The target is a Fur family transcriptional regulator from Actinomycetota.

Target sequence: MLMKSAGQRYTTKRKDIVGAMVRLGQPAGIPELLRLVDDLPQSSLYRNLTVLQDAGVVARVMSSQDGGLYELAEHITGHHHHLLCSQCGVVKDVVVPDALEHDLDTTLAKLAKREGFALDRHRLDLIGRCASCQ

Starting minibinder sequence: SIIVYLVERVMKNGPFGERRDHLLKILMALYPGLTRQEAIEFLEEFKKTGDAELLIRRVRERLQ

All structures and binding outcomes here are computed predictions, and none has been measured.

## K25A

The binder's K25, on helix 2, rests against the target's A55. Trimming it to alanine leaves the modelled interaction about the same. A25 still reaches A55, which suggests that the lysine's length and charge add little. The starting design remains the baseline.

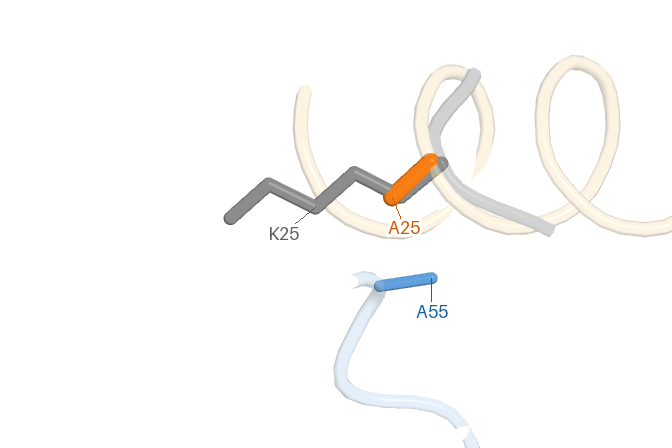
K25A beside target A55, with the old side chain in gray, the new one in orange and the target in blue. Here and below, any dashes link polar atoms that lie close in one sampled model; a bond that most other predictions lack is treated as absent in the text.

## I3V

On binder helix 1, I3 only grazes the target's K15. The valine mutant is expected to be a stronger binder, and it becomes the baseline. V3 makes fuller contact with K15, while target I76 gains contacts with binder L6 and R9 and loses those with N13 and I26. The shorter side chain may let the helix settle differently.

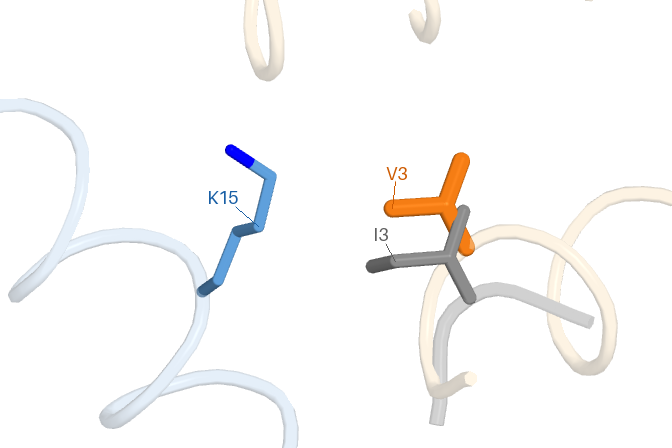
I3V next to target K15.

## R9Q+A29E

Binder R9 lies against target I76 and hydrogen-bonds to the backbone of I76 and T77, while binder A29 bonds through its own backbone to target R14. With both mutated, the modelled interaction gets much weaker. No reliable bound arrangement emerges. Glutamate may be hard to fit where alanine was, but this mutant cannot separate the two mutations. Neither is kept.

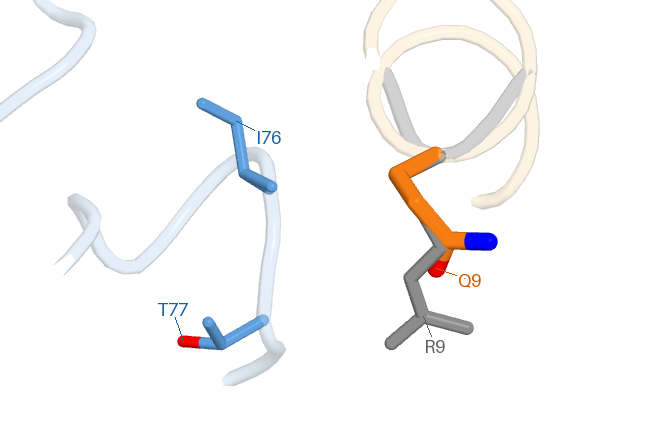
R9Q laid onto the baseline's pose, with target I76 and T77.

## L30W

L30, on binder helix 2, contacts target R14 and K15, and its backbone hydrogen-bonds to K15. Tryptophan is expected to make a far weaker binder, so leucine stays. The mutant cannot be placed on the target with confidence, probably because the rigid double ring needs more room than this site offers.

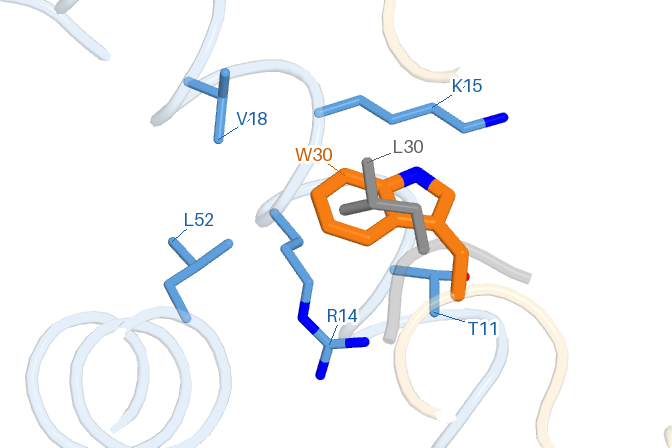
L30W among target T11, R14, K15, V18 and L52.

## R9A

This mutation removes the binder arginine that bonds to the backbone of target I76 and T77. The modelled interaction is essentially unchanged, and the baseline keeps R9. A9 still touches I76, and binder H22 gains possibly compensating hydrogen bonds to the backbone of target A55 and G56. Since the arginine is dispensable, A29E looks the likelier problem in R9Q+A29E.

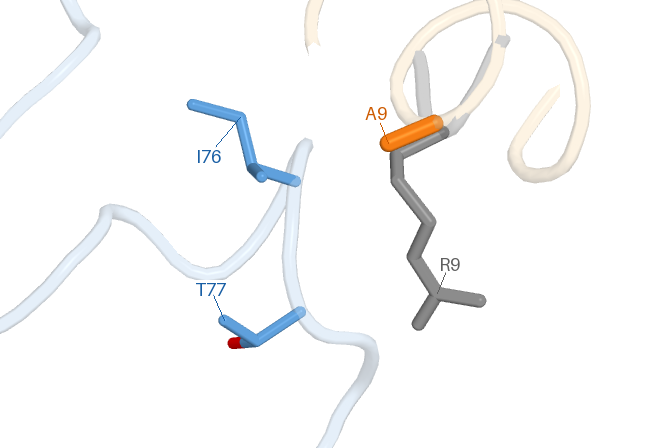
R9A with target I76 and T77.

## K25R

The binder lysine beside target A55 becomes arginine, keeping its positive charge. This mutant is expected to bind about as well as the baseline and is not carried forward. R25 keeps the contact and adds a hydrogen bond to the A55 backbone, which may merely replace a bond to water.

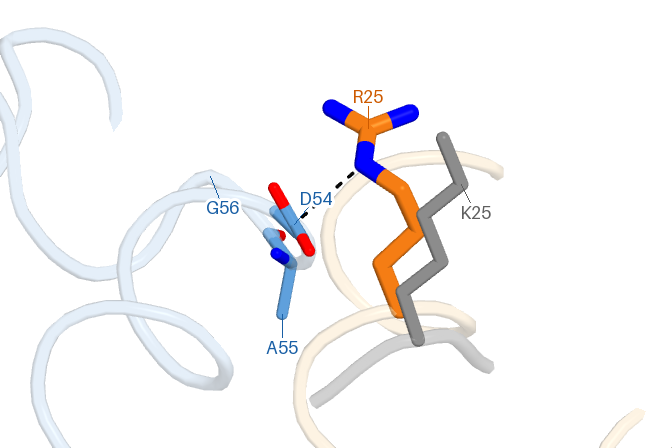
K25R near target D54, A55 and G56.

## R58K

R58 sits on binder helix 4 and has no lasting contact with the target. With lysine there, the modelled interaction holds steady, and the baseline stays as it is. K58 does not engage the target either, so exchanging one positive side chain for another probably goes unnoticed at the interface.

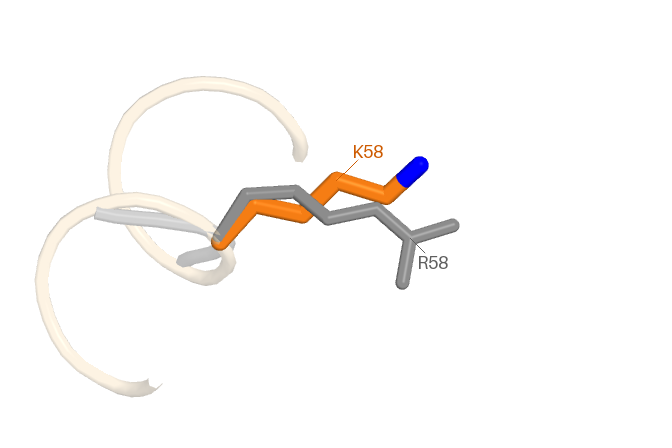
R58K, with no target residue near enough to draw.

## A29F

Binder A29, whose backbone bonds to target R14, trades its methyl side chain for an aromatic one. The modelled interaction gets far weaker, and the mutation is dropped. No dependable pose is predicted. A backbone hydrogen bond requires a close approach, which a bulky ring plausibly blocks.

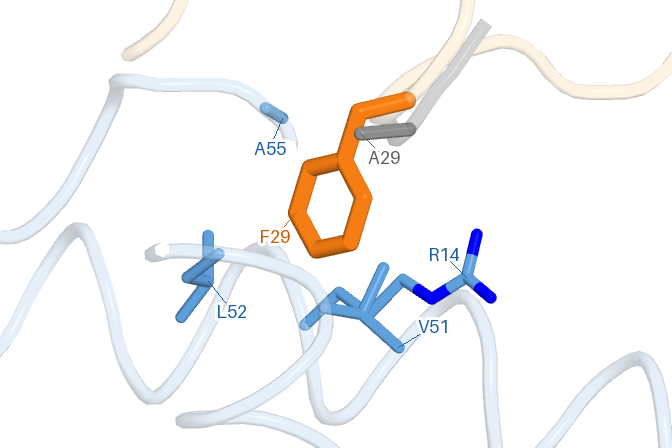
A29F with target R14, V51, L52 and A55.

## L6F

On binder helix 1, L6 nestles against the target's hydrophobic V18 and I76. The phenylalanine mutant is expected to be a much weaker binder, so L6 is retained. The prediction yields no convincing complex. Both side chains are hydrophobic, which points to size or shape as the trouble.

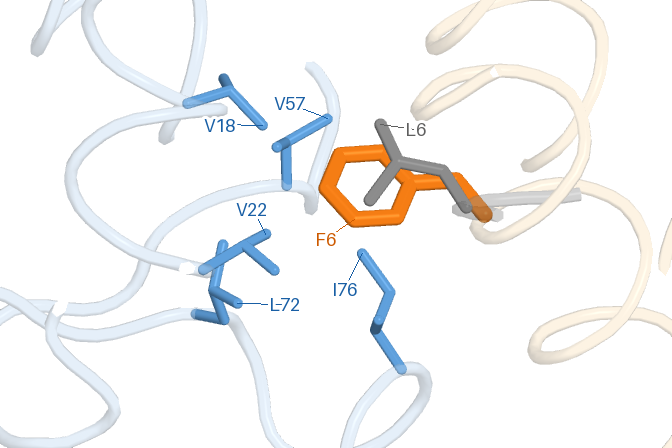
L6F among target V18, V22, V57, L72 and I76.

## Y5M+H22Q

Binder Y5 leans on target V22, and binder H22 on target H75. Together these mutations make the modelled interaction weaker, and both are set aside. M5 still meets V22, while Q22 contacts H75 and hydrogen-bonds to it and to the backbone of target A55 and G56. Binder R9 loses its bonds to target I76 and T77, but R9A tolerates that loss, so the contacts do not clearly explain the decline.

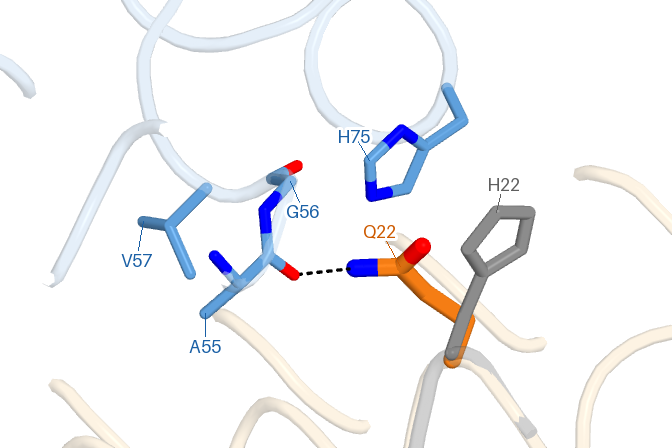
H22Q with target A55, G56, V57 and H75.

## I2P

Near the start of binder helix 1, I2 touches target K15, V18, G19 and V22. Proline is expected to give a binder of similar strength, and the baseline keeps isoleucine. P2 retains only K15 and G19, but binder L6 picks up target V57, and binder H22 bonds to the backbone of target A55 and G56. These gains may offset the loss, and proline is usually tolerated in a helix's first turn.

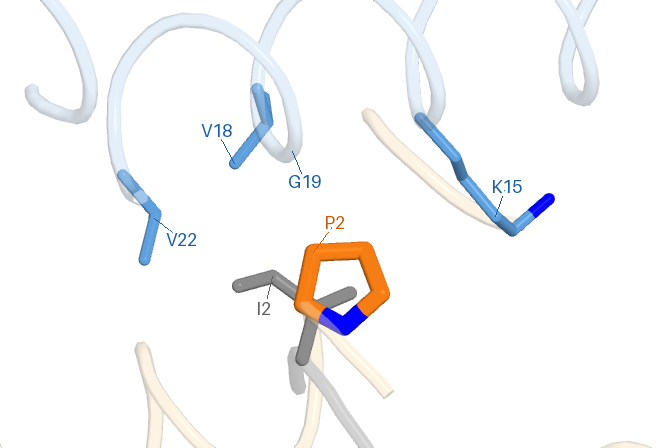
I2P against target K15, V18, G19 and V22.

## V10Y

V10, further along binder helix 1, sits against target H75. Substituting tyrosine makes no real difference to the modelled interaction, so valine stays. Y10 contacts the same histidine. There seems to be room for a ring here, but little for it to gain.

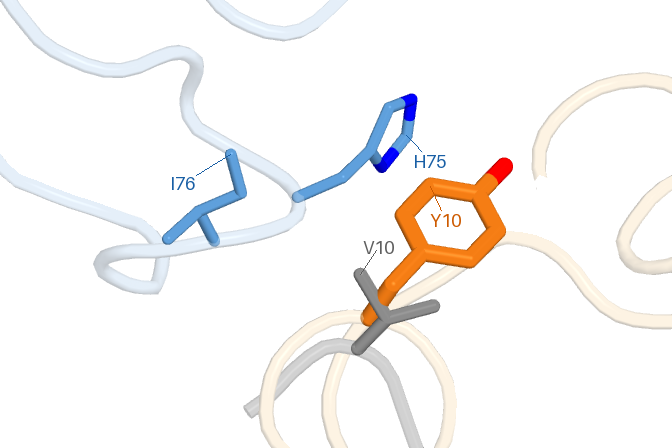
V10Y beside target H75 and I76.

## I2W

Tryptophan replaces the binder isoleucine that spans target K15, V18, G19 and V22. The result is expected to be a far weaker binder and is discarded. W2 loses V22, and the disruption spreads: binder V3, L6 and L30 part from target K15, V18 and R14, respectively. Since the small proline is tolerated, bulk likely pries the surfaces apart.

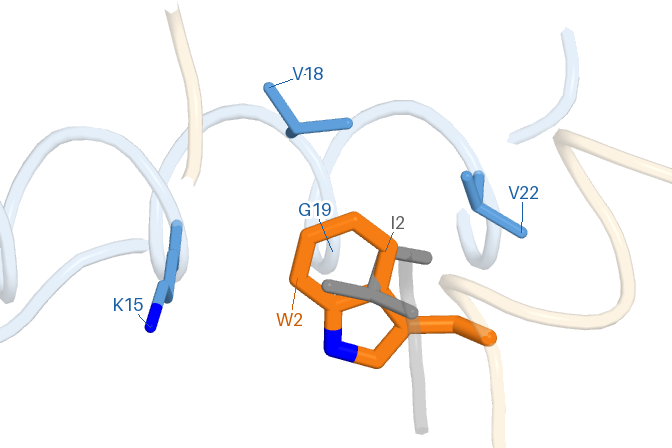
I2W with target K15, V18, G19 and V22.

## R60E

This mutation reverses the charge of R60, a binder helix 4 residue with no consistent target contact. The modelled interaction gets stronger, and R60E joins I3V in the baseline. E60 just brushes target K15. Binder L6 gains target V57 and binder H22 bonds to the backbone of target A55 and G56, while binder L30 loses its backbone bond to K15. A negative charge probably suits the nearby lysine better than a positive one, even with little direct contact.

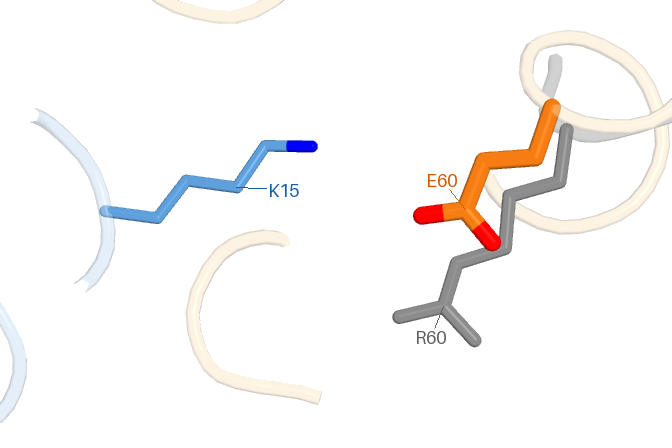
R60E near target K15.

## G14A+K25G

Binder G14 lies in a loop without a stable target contact, while K25 rests on target A55. This double mutant is expected to be a stronger binder and becomes the baseline. A14 skims target H75, and G25 lightly touches target A55 and V57.

Binder N13 now lies against target H75 and G78 and bonds to the I76 backbone. Meanwhile, binder I2 and L6 lose target V18 and V57, respectively, and binder H22 loses its bond to A55. Alanine may steady the loop beside N13, or glycine may let helix 2 shift, but neither mutation is tested alone.

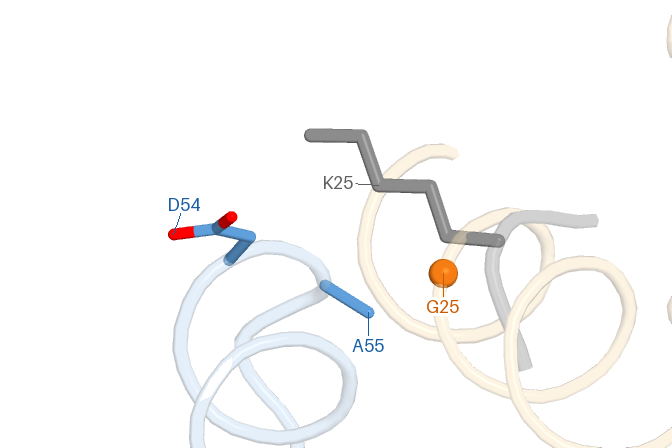
K25G beside target D54 and A55.

## Y31E+P32Y

In the loop after binder helix 2, Y31 contacts target K15 and P32 contacts target T11. The modelled interaction stays about level when both change, so the pair is not adopted. E31 only grazes T11 and K15, whereas Y32 spreads across target G7, Q8 and T11, and binder I2 regains target V18. The gains and losses may cancel.

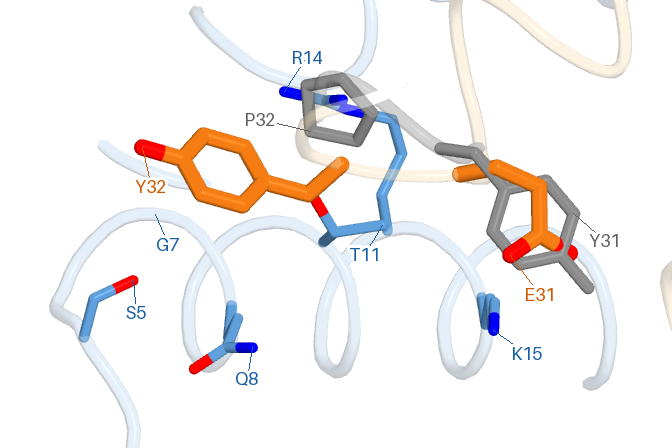
Y31E+P32Y with target S5, G7, Q8, T11, R14 and K15.

## Y5L

The binder tyrosine that leans on target V22 becomes leucine. The mutant is expected to be neither stronger nor weaker as a binder, and Y5 stays. L5 preserves the V22 contact, suggesting that a ring is optional. Binder R9 loses its bonds to the backbone of target I76 and T77 at no apparent cost.

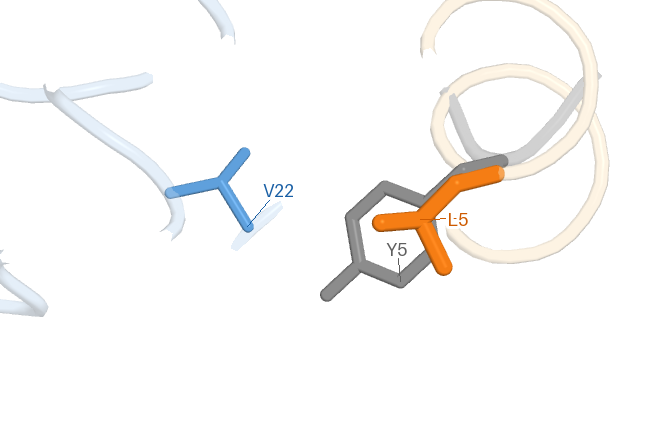
Y5L against target V22.

## What the predictions favor

The best design is I3V+G14A+K25G+R60E, which is expected to be a much stronger binder than the start.

Final sequence: SIVVYLVERVMKNAPFGERRDHLLGILMALYPGLTRQEAIEFLEEFKKTGDAELLIRRVEERLQ

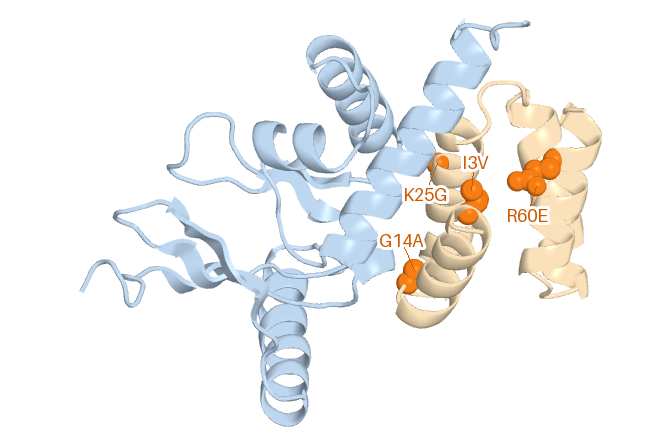
The final complex, with the target in pale blue, the binder in pale orange and side chains that differ from the start as orange spheres.

The predictions favor compact hydrophobic side chains at the heart of the interface. On binder helix 1, I2 covers target K15, G19 and V22, V3 meets K15, and L6 fits against V18 and I76. On helix 2, a small A29 bonds through its backbone to target R14, and L30 lies against R14 and K15. Large aromatics are the thing to avoid at binder positions 2, 6, 29 and 30, and glutamate at 29 is suspect.

Around that core, the predictions prefer glutamate to arginine at binder position 60, near target K15. They also favor alanine at 14 together with glycine at 25, a pairing that brings binder N13 against target H75, I76 and G78. Binder positions 5, 9, 10, 31 and 32 touch the target but tolerate some quite different side chains. Extra hydrogen bonds do not reliably improve predicted binding, so a snug, uncrowded fit comes first.